The target was the protein component of ribonuclease P from an Actinomycetota bacterium.

Target sequence: MLARDQRLHPRSRVRSTIRHGRRVRSGPIVVHYVPDLARPRAAVVVGRGFGGAVQRHRRQRQVRHALADVWDRLPGGSYVVRALPADATYQELTHSLEAAVSRL

Starting minibinder sequence: EDYEEIELSEEEKEAIAKALRSDDYGVDPDAEINADFYFEFEDDEYAAFVEISEPDRTEEAIVFINIEGGNVTIVGVLIEDEEDDE

Here is the predicted structure of the unmutated complex.
Amino acid sequence: MLARDQRLHPRSRVRSTIRHGRRVRSGPIVVHYVPDLARPRAAVVVGRGFGGAVQRHRRQRQVRHALADVWDRLPGGSYVVRALPADATYQELTHSLEAAVSRL
Amino acid sequence: EDYEEIELSEEEKEAIAKALRSDDYGVDPDAEINADFYFEFEDDEYAAFVEISEPDRTEEAIVFINIEGGNVTIVGVLIEDEEDDE
């Protein structure tokens, strides 16, 4: 899970990251990135097309857990990580996230 | 480069509002939905910034959409809430 100091806030910074950031897609993962911070901060977006609220929250936790696994390797900056509606396992999400981050 | 802000057309605003009022987005059916603008990305994807006005409060949302042949599909929604802990 992401700690509060790992979460991207406020909403204006999320907007700025989407507006000005590099956009990299790998499978069901899209990453928006701006190298504007010494340490990484992230927001996670999951489409509600994964089903109901329970399934959406599960996917959010999976993506946050995947981010936690790679956190120490992330360059500093602002991140918006999107999980597109796709039938993907946790392992596929993690691989896609790593692939997207490697291309930043 | 930086993505430019582009005003939503009335048709696009209505499509976003209709999609947000559909099942599973948690938006009050009676909420007013006001979209301001979007950023165009590659692959016909866009991010719209949307204000959702409910009787007791107003929320902001970032809605990721795909526009293809005039059809708007929502591919992701980030609605401000107080889920800082899970």

All structures and binding outcomes described here came from computational prediction, and none was measured.

## Trial 1: E82Y

E82Y replaced a glutamate in a binder loop. The starting design, which served as the first baseline, had no reliable binding pose, so Glu82 had no assignable contacts. Predicted affinity was essentially unchanged. The pose remained unresolved, and the substitution was dropped.

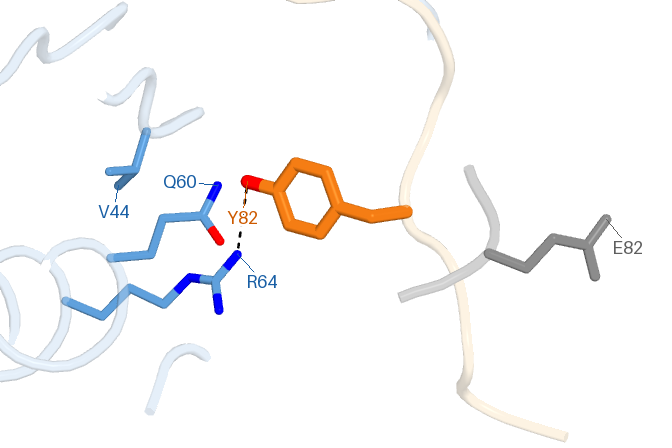
E82Y near target Val44, Gln60 and Arg64, with the old side chain gray, the new one orange and target residues blue. Throughout, dashed lines are the polar contacts of just the one model drawn; the discussion ignores those that don't recur across predictions.

## Trial 2: D24S and I62Q

D24S altered a binder loop and I62Q the third strand, both at positions without defined contacts. The pair was predicted to destabilize the complex and was discarded. With neither design reliably placed, contacts could not explain the difference.

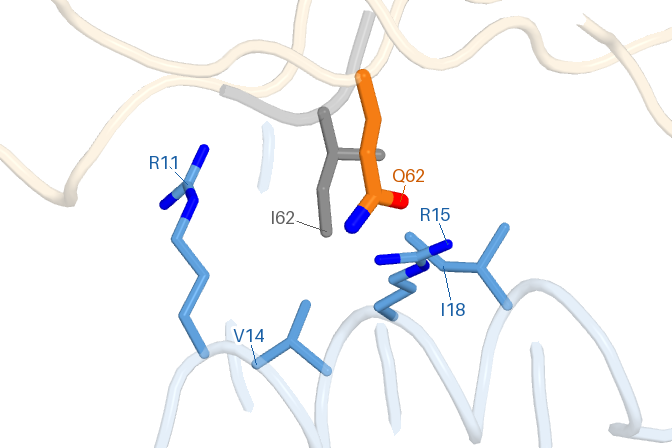
I62Q with target Arg11, Val14, Arg15 and Ile18.

## Trial 3: F37E

F37E exchanged an aromatic residue in the binder's first strand, still without known partners, for an acid. Predicted affinity increased, and this variant became the baseline. A defined pose emerged in which Glu37 formed a salt bridge with target Arg15. The carboxylate probably helped orient the binder against this arginine-rich helix.

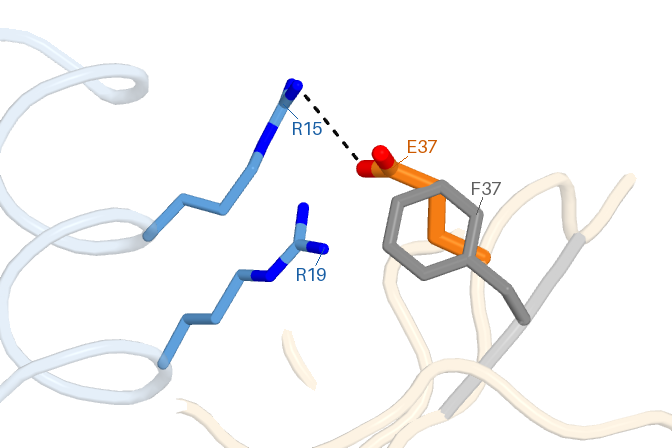
F37E with target Arg15 and Arg19.

## Trial 4: Y3D

Binder Tyr3, in the N-terminal loop, made a backbone-to-backbone hydrogen bond with target Arg19. Y3D was predicted to destabilize the complex and was not kept. The pose became uncertain. Aspartate can make the same backbone bond, so that contact alone did not account for the loss.

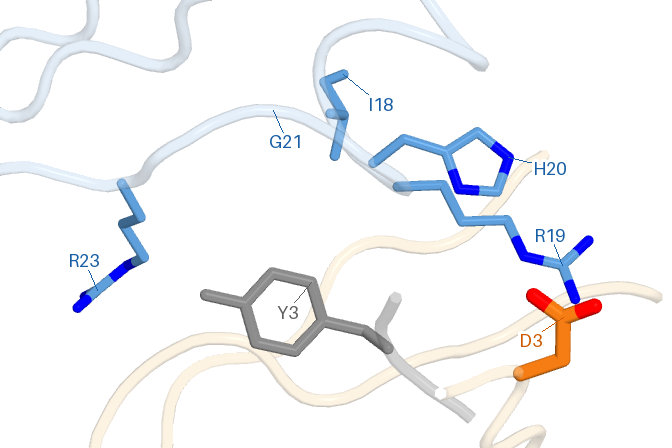
Y3D overlaid on the earlier pose, with target Ile18, Arg19, His20 and Arg23.

## Trial 5: D24N and I74L

D24N neutralized a binder loop residue that grazed target Ala53 and Arg56, while I74L reshaped a fourth-strand residue resting against target Arg48. Predicted affinity decreased, and the baseline stood. Asn24 had no consistent partner, and Leu74 only brushed Arg48. Lost charge near an arginine, looser packing or both may have been responsible.

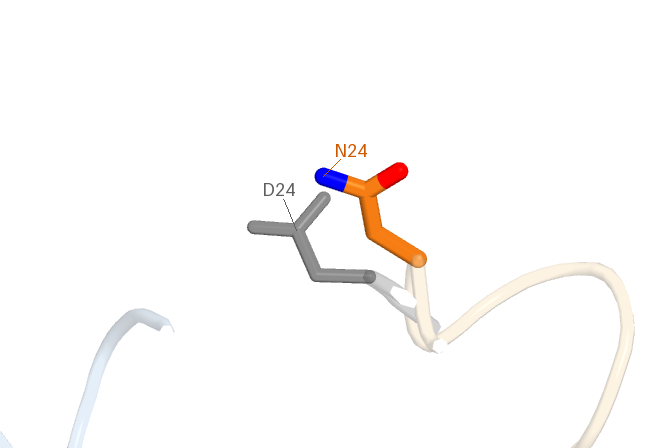
D24N with the old binder overlaid on the new pose and no target residue close enough to draw.

## Trial 6: Y3L

Y3L put an aliphatic side chain in place of binder Tyr3, whose backbone bonded to target Arg19. Predicted affinity fell, and tyrosine was retained. No dependable pose remained, suggesting that hydrophobicity alone was insufficient here.

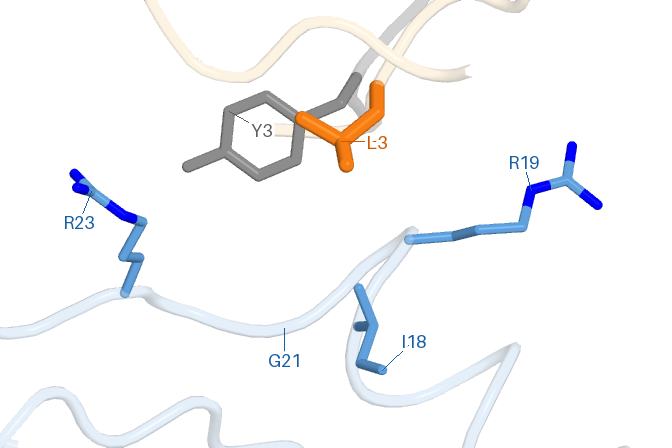
Y3L with target Ile18, Arg19, Gly21 and Arg23.

## Trial 7: E86Q

E86Q neutralized the side chain of the binder's last residue, which had no lasting target contact. It left predicted affinity about level and was not adopted. Gln86 likewise stayed free, which probably explained the tolerance. Elsewhere, binder Glu1 gained a backbone hydrogen bond with target His20 and binder Glu80 a salt bridge with target Arg11, while binder Val75 lost its packing on target Pro85.

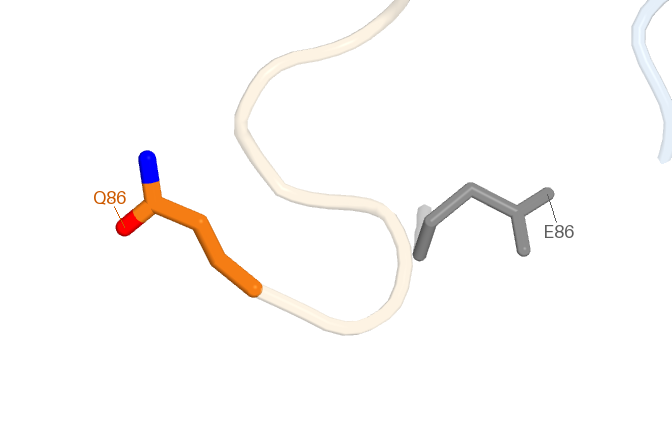
E86Q with the old binder overlaid on the new pose and no target residue within drawing range.

## Trial 8: E42Y

Binder Glu42, in the first strand, formed a salt bridge with target Arg23. E42Y was predicted to destabilize the complex severely and was rejected. The binder no longer docked reliably, plausibly because a neutral ring could not replace the ion pair.

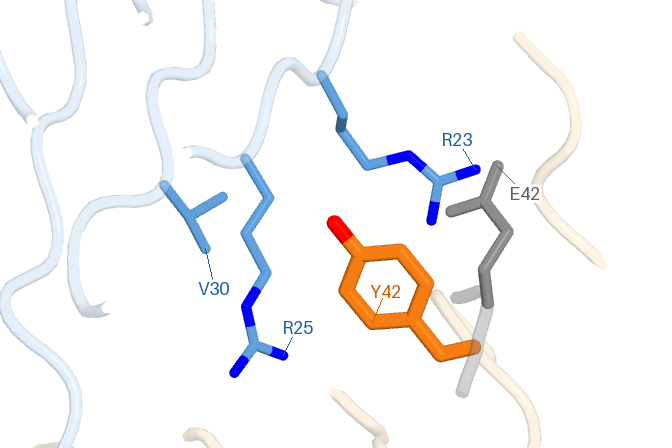
E42Y with target Arg23, Arg25 and Val30.

## Trial 9: E42R

E42R reversed the charge of the same binder partner of target Arg23. Predicted affinity dropped sharply, so Glu42 stayed. The pose was again indeterminate. Besides removing the salt bridge, arginine probably introduced repulsion from the basic target strand.

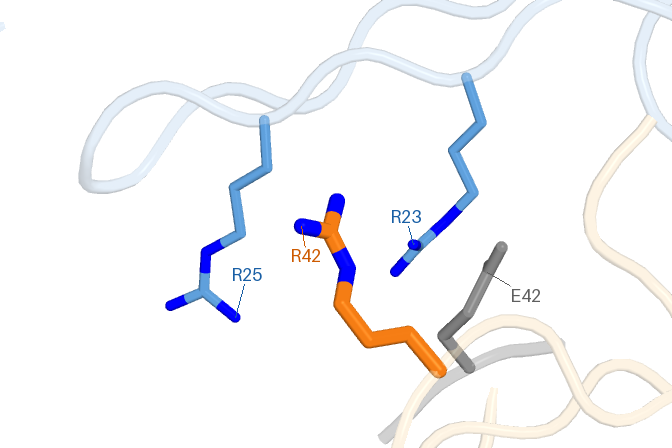
E42R with target Arg23 and Arg25.

## Trial 10: F64Y and G76F

F64Y added a hydroxyl to a third-strand binder residue packed against target Ile18, Val45 and Arg82. G76F enlarged a fourth-strand glycine lightly touching target Val45, Val46, Gly47 and Arg48. A large decrease in predicted affinity followed, and neither was kept. No reliable pose survived. Burial of the hydroxyl or crowding at position 76 could each have contributed.

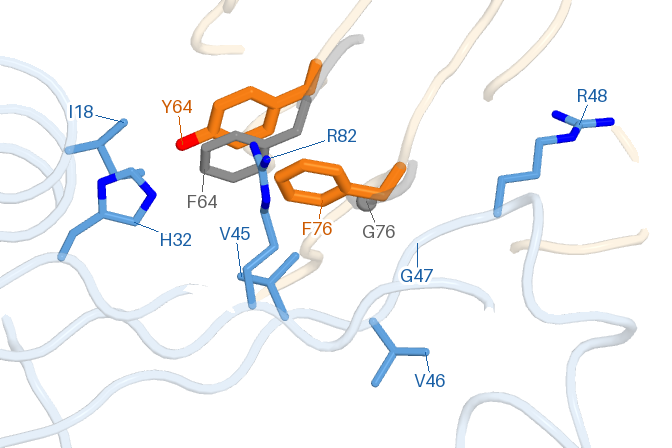
F64Y and G76F with target Ile18, Val45, Gly47, Arg48 and Arg82.

## Trial 11: Y3W

Y3W placed a larger aromatic ring at binder Tyr3, the backbone partner of target Arg19. The model predicted a less stable complex, and the baseline was unchanged. As with aspartate and leucine, the pose became uncertain. Tyrosine's particular shape or hydroxyl may have mattered, although the backbone contact did not reveal why.

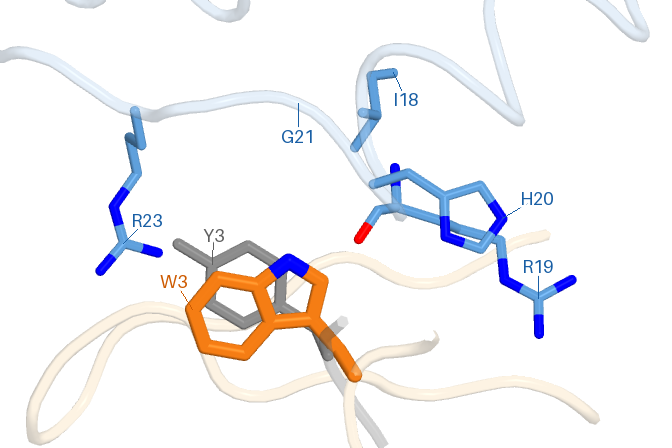
Y3W with target Ile18, Arg19, His20 and Arg23.

## Trial 12: A61T

A61T introduced a branched side chain at a third-strand binder position in marginal contact with target Arg11. Predicted affinity decreased, and alanine was kept. Thr61 touched Arg11 just as lightly. Binder Glu5 and Glu80 gained salt bridges with target Arg19 and Arg11, respectively, while binder Glu60 and Val75 lost packing on target Arg11 and Pro85. These mixed shifts offered no clear explanation.

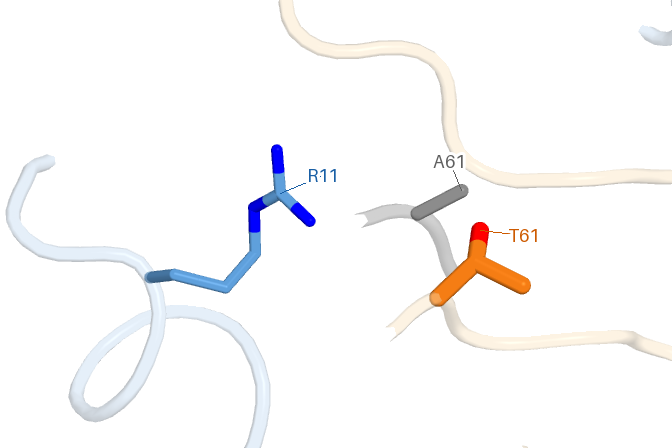
A61T with target Arg11.

## Trial 13: E37Q and D43E

E37Q neutralized the binder's salt-bridge partner for target Arg15, and D43E lengthened a loop residue that skimmed target Arg23. Together they were predicted to destabilize the complex and were set aside. The pose lost definition. This fitted a need for charge at position 37, though D43E could also have contributed.

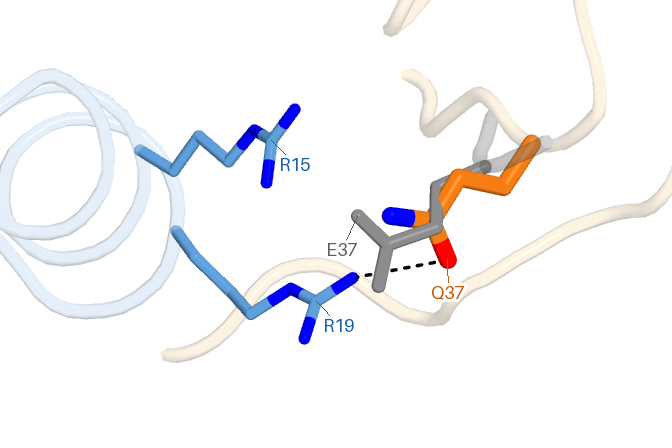
E37Q with target Arg15 and Arg19.

## Trial 14: L78H and D84Q

L78H changed a fourth-strand binder residue packed on target Val45, and D84Q a tail residue with no persistent contact. Predicted affinity declined, and both were discarded. His78 still lay against Val45, and Gln84 gained a hydrogen bond to target Arg64. A more polar neighbor for valine, or the reduced negative charge, may have outweighed that bond.

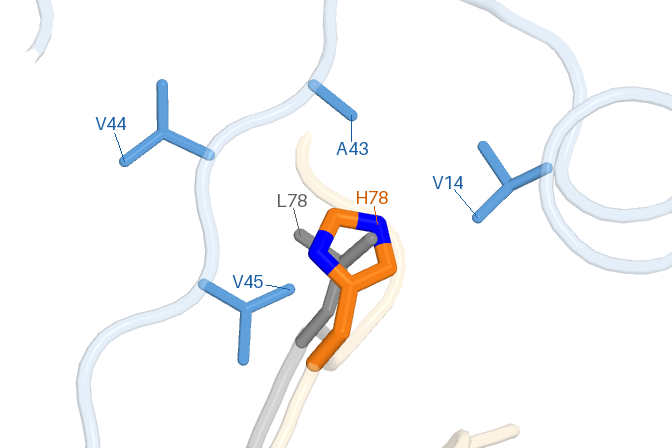
L78H with target Val14, Ala43, Val44 and Val45.

## Trial 15: E45Q

Binder Glu45, in the second strand, formed salt bridges with target Arg23 and Arg82. E45Q was predicted to destabilize the complex greatly and was not carried forward. The variant could not be placed reliably. Because glutamine nearly matches glutamate in shape, the missing charge was the likely cause.

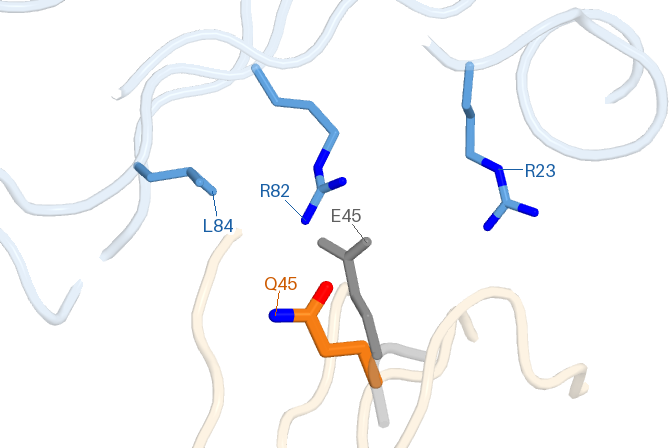
E45Q with target Arg23, Arg82 and Leu84.

## Trial 16: E42D and L78E

E42D shortened the binder acid paired with target Arg23, while L78E put a charge where leucine met target Val45. Predicted affinity decreased, and the baseline was retained. No dependable pose was found. Aspartate may have lacked reach, or glutamate may have been poorly accommodated beside the nonpolar valine.

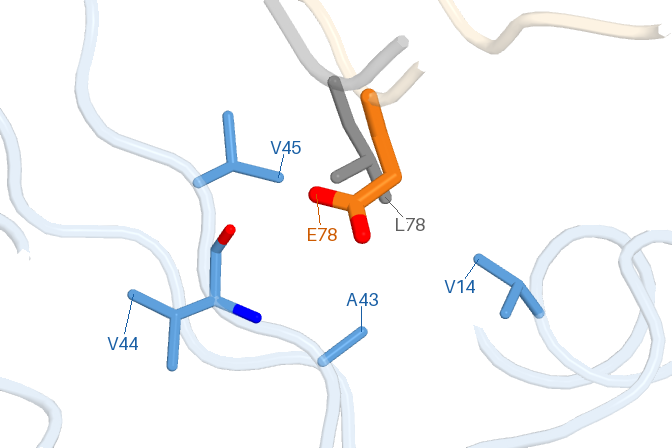
L78E with target Val14, Ala43, Val44 and Val45.

## Trial 17: E42Q and G76H

E42Q removed the binder charge facing target Arg23, and G76H added a ring where glycine grazed target Val45 through Arg48. The pair was predicted to be strongly destabilizing and was rejected. The pose was unresolved. Every variant lacking an acid at 42 or glycine at 76 had fared similarly, but this trial could not separate lost charge from crowding.

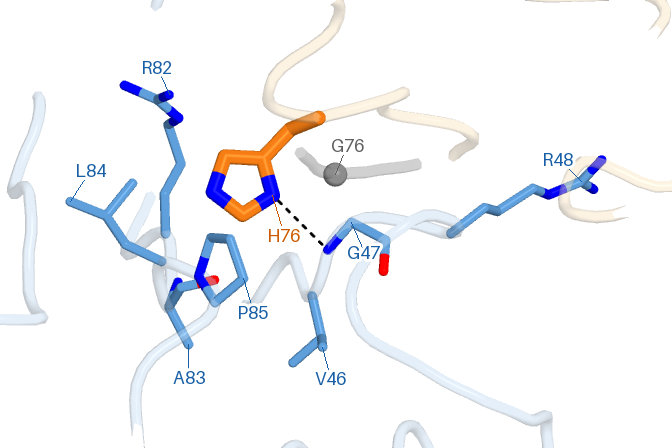
G76H with target Val46, Gly47, Arg48, Leu84 and Pro85.

## Trial 18: F39L and E45D

F39L reduced a first-strand binder residue packed on target Arg19, and E45D shortened the acid bridging target Arg23 and Arg82. Predicted affinity increased greatly, and the variant became the baseline. Leu39 still rested on Arg19, while Asp45 kept both salt bridges and also packed against Arg23. Binder Phe49 gained packing on Arg19, and binder Glu1 a backbone hydrogen bond with target His20. Binder Glu37 switched from target Arg15 to Arg19, and binder Glu60 lost its packing on target Arg11. The smaller side chains may have allowed closer seating, but neither was tested alone.

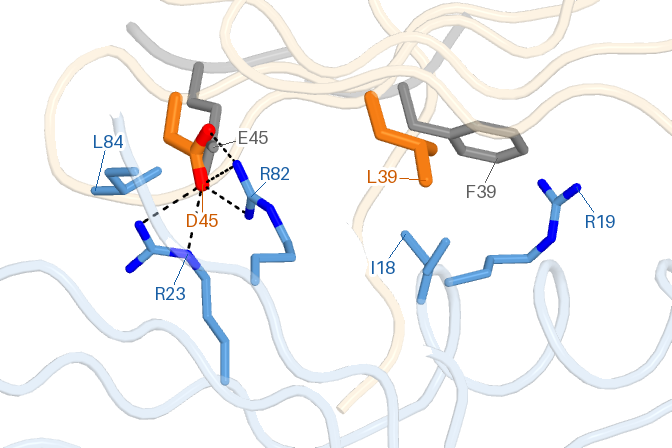
F39L and E45D with target Ile18, Arg19, Arg23, Arg82 and Leu84.

## Final design and target preferences

The best design carried F37E, F39L and E45D. It had a confidently modelled interface and far higher predicted affinity than the start.

Final sequence: EDYEEIELSEEEKEAIAKALRSDDYGVDPDAEINADEYLEFEDDDYAAFVEISEPDRTEEAIVFINIEGGNVTIVGVLIEDEEDDE

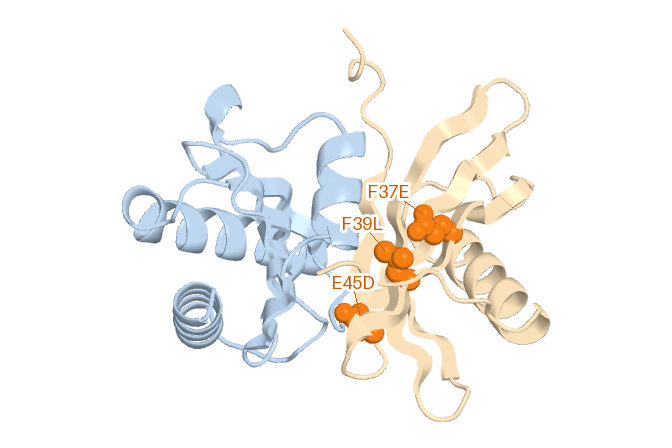
The final complex, with the target pale blue, the binder pale orange and the substituted side chains as orange spheres.

The predictions favored a binder that met the target's arginines with acids. Binder Glu42, Asp43 and Asp45 converged on target Arg23, with Asp45 also reaching target Arg82. Binder Glu37 paired with target Arg19, Glu60 with target Arg15, and Asp23 and Asp24 with target Arg48. The evidence for negative charge was strongest at binder positions 42 and 45, where the best design combined glutamate at 42 with aspartate at 45.

Nonpolar packing complemented these charges. Binder Phe41, Phe49, Ile62 and Phe64 surrounded target Ile18, binder Leu39 lay on target Arg19, and binder Phe64 and Leu78 covered target Val45. Backbone hydrogen bonds joined binder Glu1 and Tyr3 to target His20 and Arg19, and binder Val75 to target Gly47. Tyr3 also packed on target Arg23 and was preferred to every replacement tried.

The predictions argued against replacing binder Tyr3 or placing neutral or basic residues at binder positions 42 and 45. More tentatively, because those substitutions came in pairs, they disfavored bulk at binder position 76 and added polarity at 62, 64 and 78.